# Fitting a minibinder to a starvation-inducible DNA-binding protein

A lysine near the end of a target helix offers a binder a charge to pair with, a long side chain to lean on and a backbone open to hydrogen bonding. It belongs to the starvation-inducible DNA-binding protein of Actinomycetes, approached here by a 65-residue minibinder. None of these binders has been made or tested; structures and outcomes alike are computed.

Target sequence: MTTSTSTSTPTPTPVHTSAPTIEGTLPEASRRTVGDALQGALVDLIDLSLLAKQAHWTVVGPRFRSVHLQLDEMVDTARTYADTVAERASAIGVAPDGRATTVGKLTQLPQPPSGWLADGDVVALLVEALGGVILRMRERIDATDAPDPVSQDLLIALTAELEKQRWMFQAENH

Starting binder: GFEDPEEILAAFKEAPPEEYGKYAFAFEPLMLEKAAEIDDDDEEEEAEFERTKEEMRELFREALQ

The predicted pose of the binder on its target:
Amino acid sequence: MTTSTSTSTPTPTPVHTSAPTIEGTLPEASRRTVGDALQGALVDLIDLSLLAKQAHWTVVGPRFRSVHLQLDEMVDTARTYADTVAERASAIGVAPDGRATTVGKLTQLPQPPSGWLADGDVVALLVEALGGVILRMRERIDATDAPDPVSQDLLIALTAELEKQRWMFQAENH
Amino acid sequence: GFEDPEEILAAFKEAPPEEYGKYAFAFEPLMLEKAAEIDDDDEEEEAEFERTKEEMRELFREALQ
Repeated sequence: MTTSTSTSTPTPTPVHTSAPTIEGTLPEASRRTVGDALQGALVDLIDLSLLAKQAHWTVVGPRFRSVHLQLDEMVDTARTYADTVAERASAIGVAPDGRATTVGKLTQLPQPPSGWLADGDVVALLVEALGGVILRMRERIDATDAPDPVSQDLLIALTAELEKQRWMFQAENH
Repeated sequence: GFEDPEEILAAFKEAPPEEYGKYAFAFEPLMLEKAAEIDDDDEEEEAEFERTKEEMRELFREALQ
């Protein structure tokens, strides 16, 4: 988008009709579709890291040690791939939006209750959250096939890791 | 396609399971657009936005069970 200026904050930035943007190599319609996929993935991953870290601090129960450690593996995965998808968005000329207010407004992940969480409930929560994210990811993979196989490749790799994590959590309640 | 999130919710309720991700994907950009358009001081708009989000989340939760 080369015609818009941001009005989100009163900053010293002067009003201009030609604010600099990063140009990508994709046609406009392709950039819009791929950008939507990357932005949706970014929101999911940021909130997934927050959900997992919150549960990491508050989980209790007989499976504490294994669930506590698995949650930090989830945080590491989510944060690594959040950076990957955000930087891909930048590289194709889409400014990613990972601000806390955006994530809080748009997230579709279930939210943990406040306070201490039983280990079985934490596992069920993560399995549910990952299931939703994975379904959305698979549609993002399909949507990016024609317009940008390079972005699709990143989303495929991420989705494989999410499915691995879901299996590992699900095994905790087996 | 869809012009607003409520059309997607209606379609989701009647969709076969293999289409659930498709509706979630279509929902996201429409909600992002709506978030940019609602007046933060308008409590009715904020409440409707949150209800729409929660309804989609509930539909997904039940569909995944």

That lysine is target Lys105, and the binder meets the site mainly through its helices 2 and 3. Each round changes the reference, meaning the best design so far, initially the starting binder. Residues belong to the binder unless assigned to the target.

## Round 1: Phe27→Leu, Leu32→Glu, Asp40→Lys, Phe49→Gln

Phe27 grazes target Gln108, Leu32 rests on target Leu106, and Asp40 and Phe49 engage target Lys105. These changes loosen the predicted grip greatly. No reliable pose emerges; Lys40, in a loop, may repel the lysine that aspartate attracts.

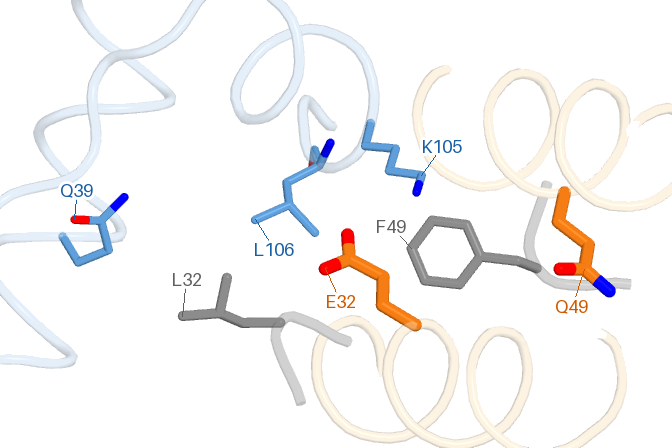
Phe49→Gln and Leu32→Glu on the reference pose, old side chains gray and new orange, with target Gln39, Lys105 and Leu106 blue. Each close-up shows one of several predicted models, with close polar atoms joined by dashes; the text counts only contacts that most of the models share.

## Round 2: Ala24→Gln, Phe25→His, Leu32→Tyr, Met56→Thr

On helix 2, Ala24 meets target Arg136, Leu32 meets target Leu106, and Phe25 nestles among target Ala37, Glu139, Arg140 and Ala143. Met56 brushes target Gln108. Predicted affinity falls far below the reference. The pose is uncertain, but histidine may be too polar for Phe25's niche.

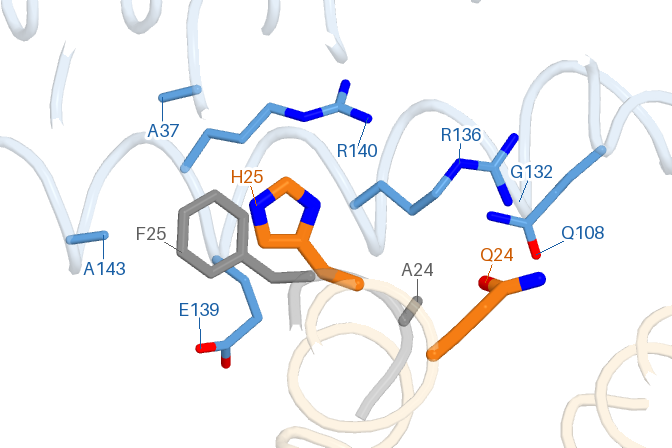
Phe25→His and Ala24→Gln on the reference pose, near target Arg136 and Arg140.

## Round 3: Phe49→Lys, Glu50→Asp, Met56→Arg, Phe60→Tyr

Along helix 3, Phe49 touches target Lys105, Met56 skims target Gln108, and Phe60 covers target Leu135 and Arg136; Glu50 has no steady partner. For this variant, modelled binding deteriorates sharply. Its placement is unresolved; added positive charge near target Lys105 may contribute.

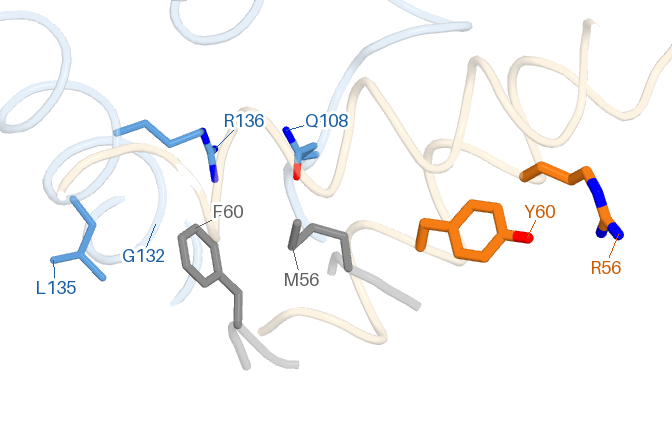
Phe60→Tyr and Met56→Arg on the reference pose, near target Gln108 and Leu135.

## Round 4: Phe27→Leu, Arg61→Tyr

Phe27 just reaches target Gln108, while Arg61 forms a salt bridge with target Glu128. Adding these changes is expected to make binding much weaker. No clear pose results, possibly because neutral tyrosine cannot keep the charge pair.

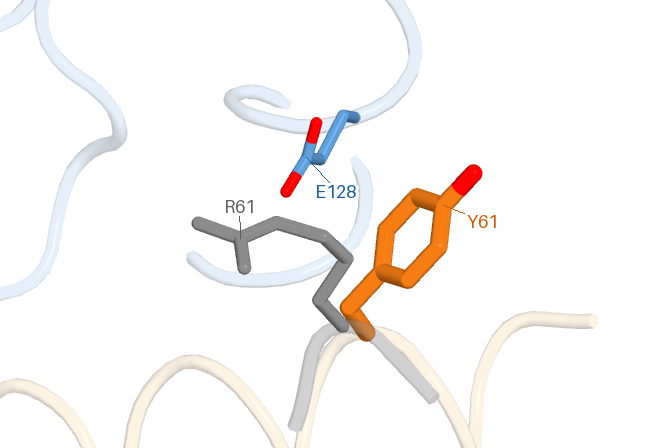
Arg61→Tyr beside target Glu128.

## Round 5: Lys22→Asn, Pro29→Ile, Met56→Gln, Leu64→Lys

Lys22 leans on target Glu139, Pro29 on target Asp36, and Leu64 on target Gly131 and Leu135; Met56 grazes target Gln108. With these changes, computed affinity decreases steeply. The new contacts are unknown, though a charge at 64 plausibly suits its nonpolar neighbours poorly.

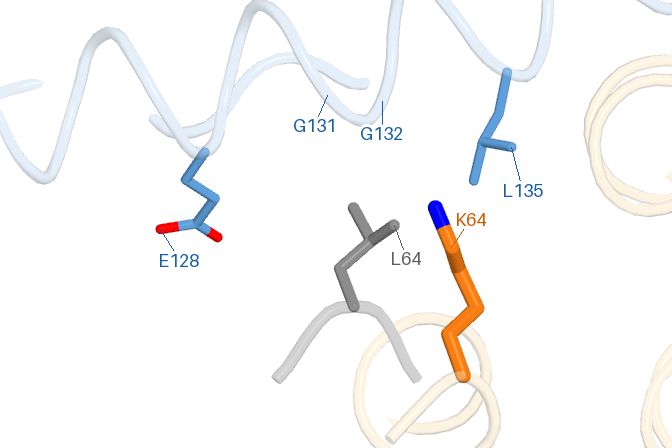
Leu64→Lys on the reference pose, near target Gly131 and Leu135.

## Round 6: Met31→Gln, Ala35→Pro, Phe49→Pro, Lys53→His

Met31, Ala35 and Phe49 border target Lys105 and Leu106, while Lys53 hydrogen-bonds to the target backbone at Gly104 and Lys105. Here is the predicted effect: much lower affinity. No dependable pose appears, and the prolines may disrupt both contacting helices.

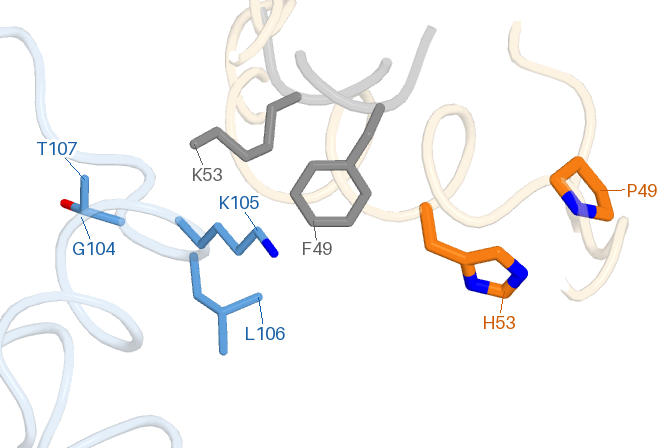
Lys53→His and Phe49→Pro on the reference pose, near target Gly104 and Lys105.

## Round 7: Pro29→Lys, Phe49→Leu, Met56→Phe, Phe60→Lys

Pro29 contacts target Asp36, Phe49 target Lys105, and Phe60 target Leu135 and Arg136; Met56 brushes target Gln108. So altered, the binder has a looser predicted grip. Lost aromatic packing could be responsible, but there is no trustworthy pose to show it.

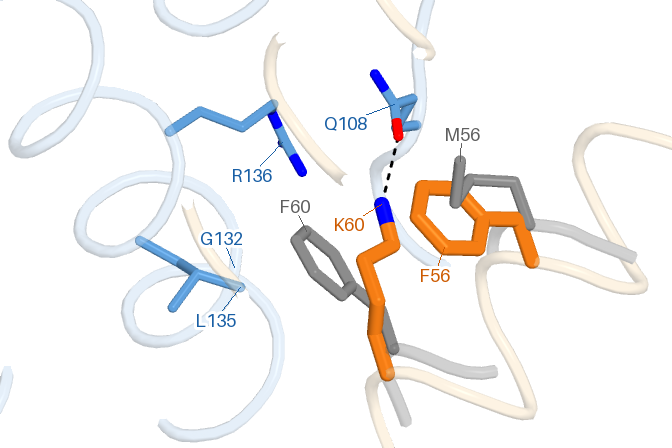
Phe60→Lys and Met56→Phe near target Gln108, Leu135 and Arg136.

## Round 8: Glu46→Asp, Lys53→Phe, Arg57→Val, Phe60→Tyr

Glu46 pairs with target Lys105, Lys53 and Arg57 bond to the target backbone between Gly104 and Leu109, and Phe60 covers target Leu135. The prediction is a large decline from the reference. The pose is unsettled, perhaps because phenylalanine and valine side chains cannot donate those hydrogen bonds.

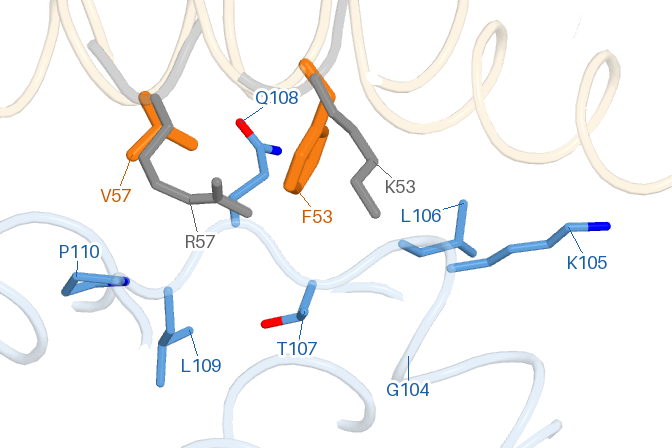
Lys53→Phe and Arg57→Val on the reference pose, along target Gly104 to Pro110.

## Round 9: Glu14→Lys, Phe25→Tyr, Glu28→Asp, Phe60→Ala

Glu28 bridges to target Arg136 and Arg140, and Phe25 and Phe60 lie against the same target helix. Glu14, on helix 1, lacks a partner. Binding of this variant is predicted to deteriorate greatly. No firm pose emerges; the shorter aspartate may struggle to reach the arginines.

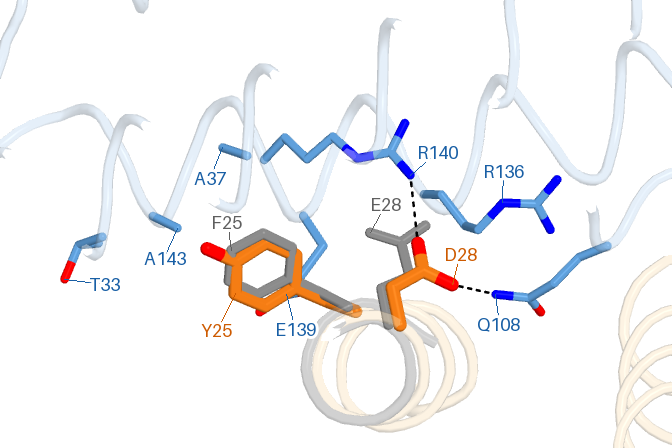
Phe25→Tyr and Glu28→Asp near target Arg136 and Arg140.

## Round 10: Phe25→Asp, Phe27→Lys, Lys53→Arg, Arg57→Val

Phe25 sits against target Glu139, Phe27 skims target Gln108, and Lys53 and Arg57 hold the target backbone. These changes make modelled binding far weaker. The placement is unclear; swapping a ring for an acid beside a glutamate is one plausible cost.

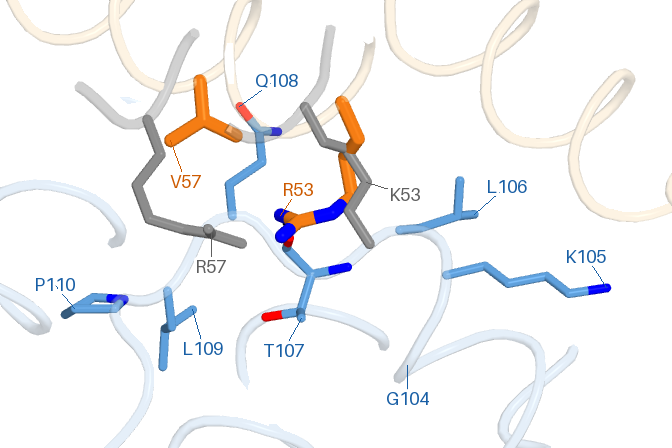
Lys53→Arg and Arg57→Val along target Gly104 to Pro110.

## Round 11: Ala24→Tyr, Phe25→Tyr, Pro29→Arg, Ala35→Tyr

On helix 2, Ala24 touches target Arg136, Phe25 fills its niche, Pro29 meets target Asp36, and Ala35 scarcely reaches target Lys105 and Leu106. With these changes, predicted affinity increases greatly, and the variant becomes the reference.

Tyr24 lies on target Leu135 and Arg136 and makes a backbone hydrogen bond with target Gln108. Tyr25 keeps most of the old packing, Arg29 forms a salt bridge with target Asp36, and Tyr35 covers target Lys105 and Leu106 while hydrogen-bonding to target Thr102. Larger side chains probably fill unused space, outweighing losses such as Glu28's bridge to target Arg136, though no single change can claim the gain.

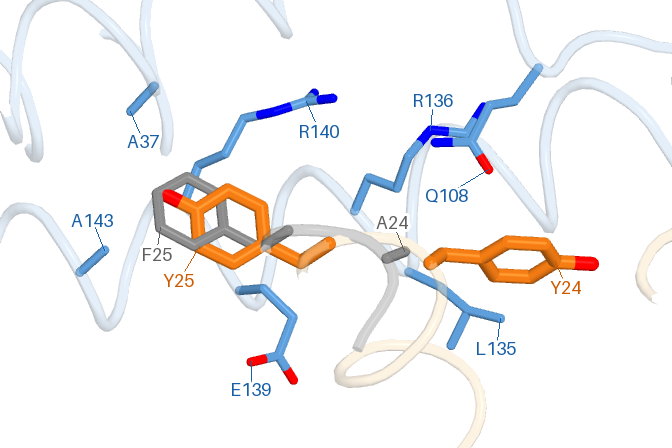
Phe25→Tyr and Ala24→Tyr near target Gln108, Leu135, Arg136 and Arg140.

## Round 12: Glu28→Tyr, Phe60→Asp

Glu28 now rests on target Gly40 and pairs with target Arg140, despite the like charge of target Asp44 nearby. Phe60 spans target Glu128 to Leu135. The computed effect is far lower affinity. Tyr28 bonds to the target backbone at Asp36 and Gly40, and Asp60 hardly reaches the target. The lost salt bridge or the new acid may be responsible.

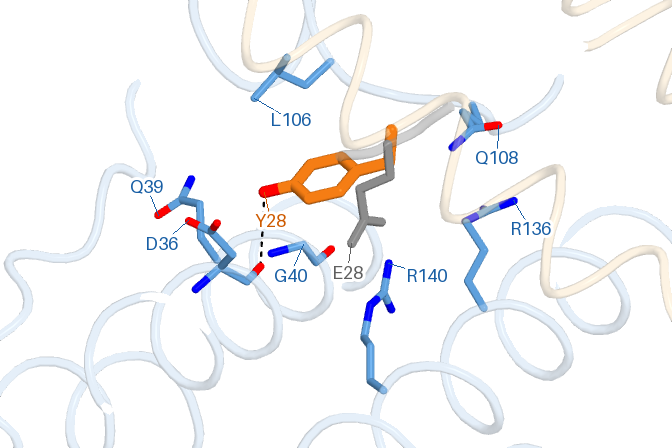
Glu28→Tyr near target Asp36, Gly40 and Arg140.

## Round 13: Lys22→Ala, Glu28→Arg

Lys22 grazes target Glu139, and Glu28 lies near both target Asp44 and Arg140. The altered binder's predicted grip is much looser. No reliable pose remains; repulsion from target Arg140 may outweigh any attraction to the aspartate.

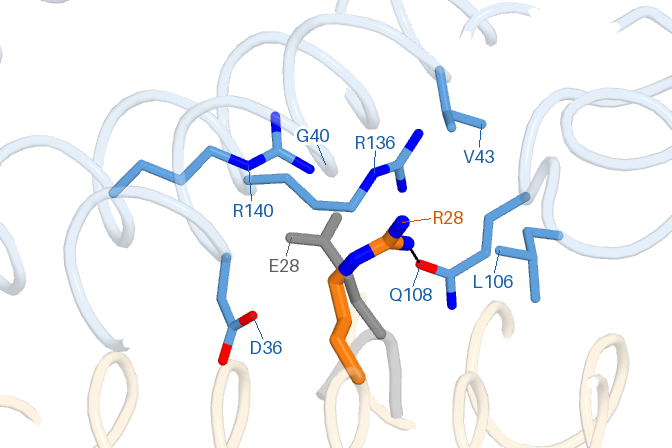
Glu28→Arg near target Gly40, Arg136 and Arg140.

## Round 14: Arg29→Val, Met31→Ser, Leu32→Ile, Asp40→Ser

Arg29 and Leu32 engage target Asp36, Met31 lies across target Leu106 and Gln108, and Asp40 pairs with target Lys105. Expected affinity declines from the reference. Ile32 still makes contact, but the salt bridges from 29 and 40 vanish along with most packing at 31, which together probably explains the decline.

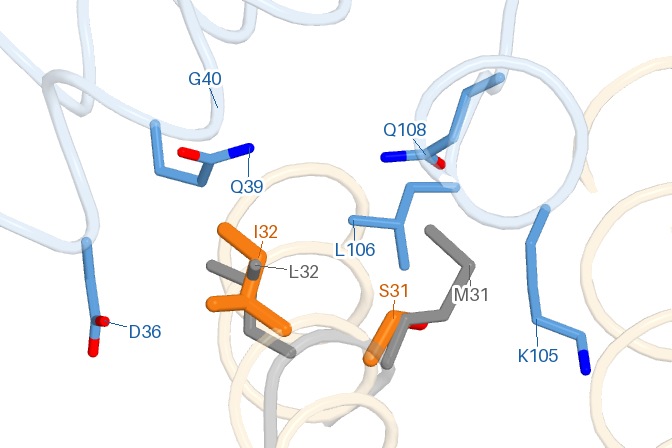
Leu32→Ile and Met31→Ser near target Asp36, Gln39 and Leu106.

## Round 15: Gly21→Ala, Tyr25→Phe, Lys53→Arg, Phe60→Ser

Gly21 brushes target Glu139, Tyr25 lies against it, Lys53 bonds to the target backbone at Lys105 and Thr107, and Phe60 covers target Leu135. For this variant, predicted binding deteriorates severely. Arg53 keeps those bonds, but the binder shifts, Ser60 loses contact and Tyr24 gives up its bond to target Gln108. The displacement may be what costs most.

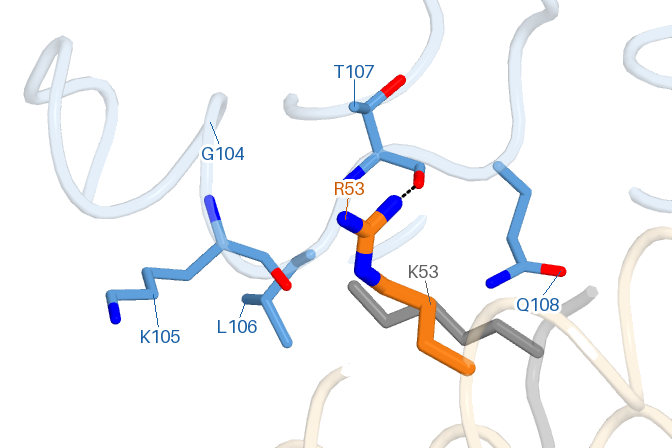
Lys53→Arg near target Lys105 and Thr107, with the old binder laid onto the new pose.

## Round 16: Glu45→Leu, Phe60→Ala

On helix 3, Glu45 has no steady partner, while Phe60 touches target Glu128, Gly131, Gly132 and Leu135. Adding these changes is expected to make binding tighter, and both enter the reference. Neither new residue holds the target, so their contacts do not explain the gain. Elsewhere, Leu32 regains target Leu106, Arg57 bonds to the backbone of target Gln108, and Tyr35 leaves target Thr102, suggesting a subtle resettling.

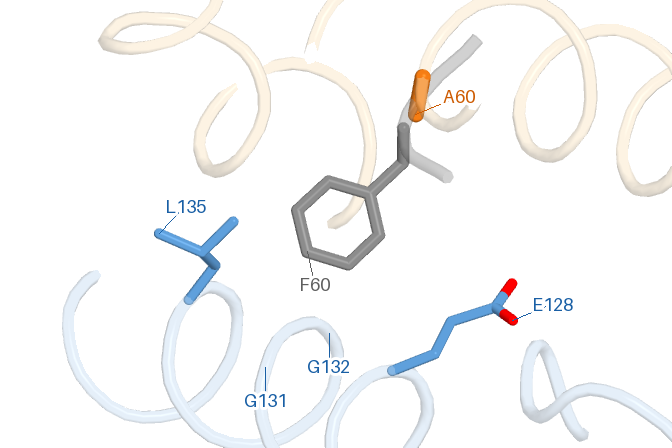
Phe60→Ala near target Glu128, Gly131, Gly132 and Leu135.

## Round 17: Tyr35→Gly, Leu45→Glu

Tyr35 covers target Lys105 and Leu106; Leu45 makes no lasting contact. With this pair, computed affinity decreases. Gly35 offers no packing, and Leu32 slips off target Leu106. The missing ring is a likely cause, although restoring Glu45 may also matter.

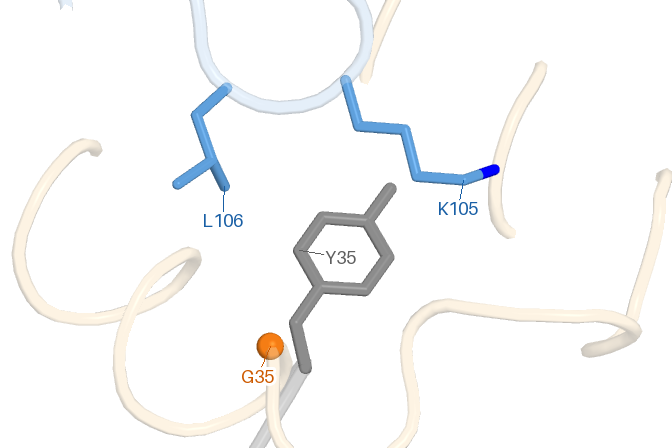
Tyr35→Gly beside target Lys105 and Leu106.

## Round 18: Glu28→Asp, Leu45→Ala, Glu46→Leu, Thr52→Ile

Glu28 pairs with target Arg140 and Glu46 with target Lys105, while Leu45 and Thr52 lack steady partners. Here is the modelled result: much lower affinity. The pose is indeterminate; shortening one acid and removing the other may undo both salt bridges.

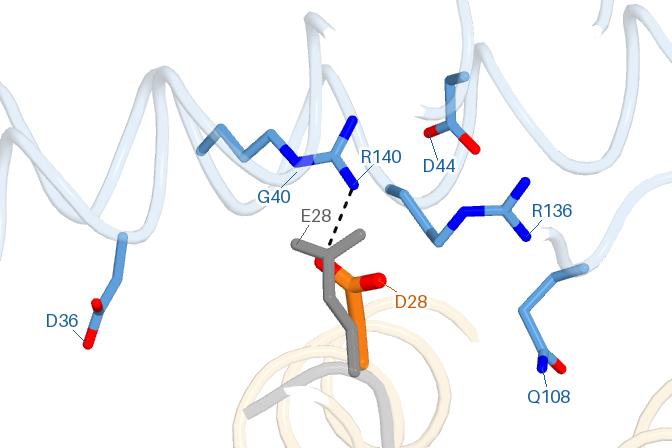
Glu28→Asp near target Gly40, Asp44 and Arg140.

## Round 19: Lys22→Tyr, Tyr25→Ala, Phe27→Met, Arg61→Ile

Lys22 skims target Glu139, Tyr25 covers target Glu139, Arg140 and Ala143, Phe27 meets target Gln108, and Arg61 pairs with target Glu128. The changes loosen the predicted grip. Tyr22 gains a backbone hydrogen bond, Met27 keeps contact and Arg57 takes over Arg61's bridge. These seemingly fail to offset reduced packing at 25 and the loss of Arg29's salt bridge.

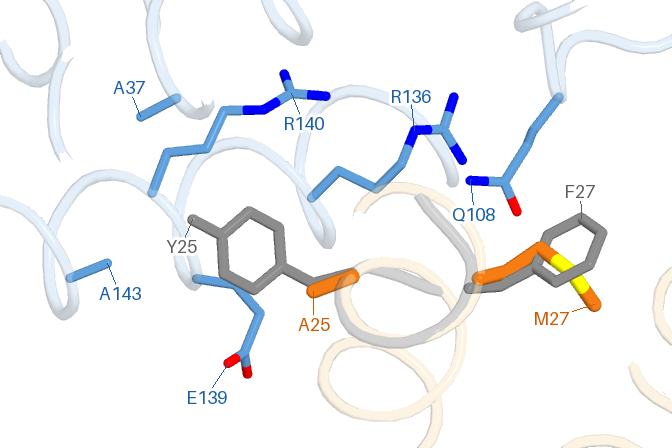
Tyr25→Ala and Phe27→Met near target Gln108, Glu139 and Arg140.

## What this target wants from a binder

The best design comes from round 16 and is predicted to bind far better than the start. It carries Ala24→Tyr, Phe25→Tyr, Pro29→Arg, Ala35→Tyr, Glu45→Leu and Phe60→Ala.

Final binder: GFEDPEEILAAFKEAPPEEYGKYYYAFERLMLEKYAEIDDDDEELEAEFERTKEEMRELAREALQ

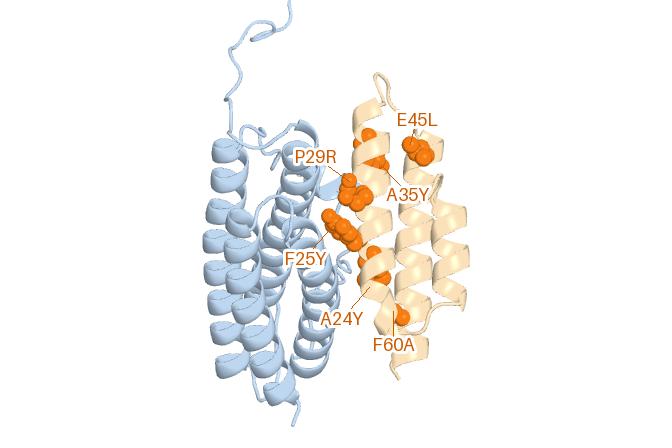
The final complex, with the target pale blue, the binder pale orange and side chains differing from the start as orange spheres.

On helix 2, the predictions favor broad aromatic surfaces: tyrosines at 24 and 25 against the target helix bearing Leu135 to Ala143, and another at 35 over target Lys105 and Leu106. Nonpolar Phe27, Met31 and Leu32 fill in around target Leu106 and Gln108.

They also favor long, complementary charges: Glu28 for target Arg140, Arg29 for target Asp36, Glu46 for target Lys105 and Arg61 for target Glu128. Lys53 and Arg57 supply hydrogen bonds to the target backbone. Position 60 can do without a ring, as alanine serves alongside Leu45, though variants with polar or charged residues there all fare worse.

Because changes always come in groups, these individual preferences are inferences. The predictions argue against replacing Glu28 or Lys53, removing the donor at 57, shrinking 25, 31 or 35, and introducing proline into the contacting helices.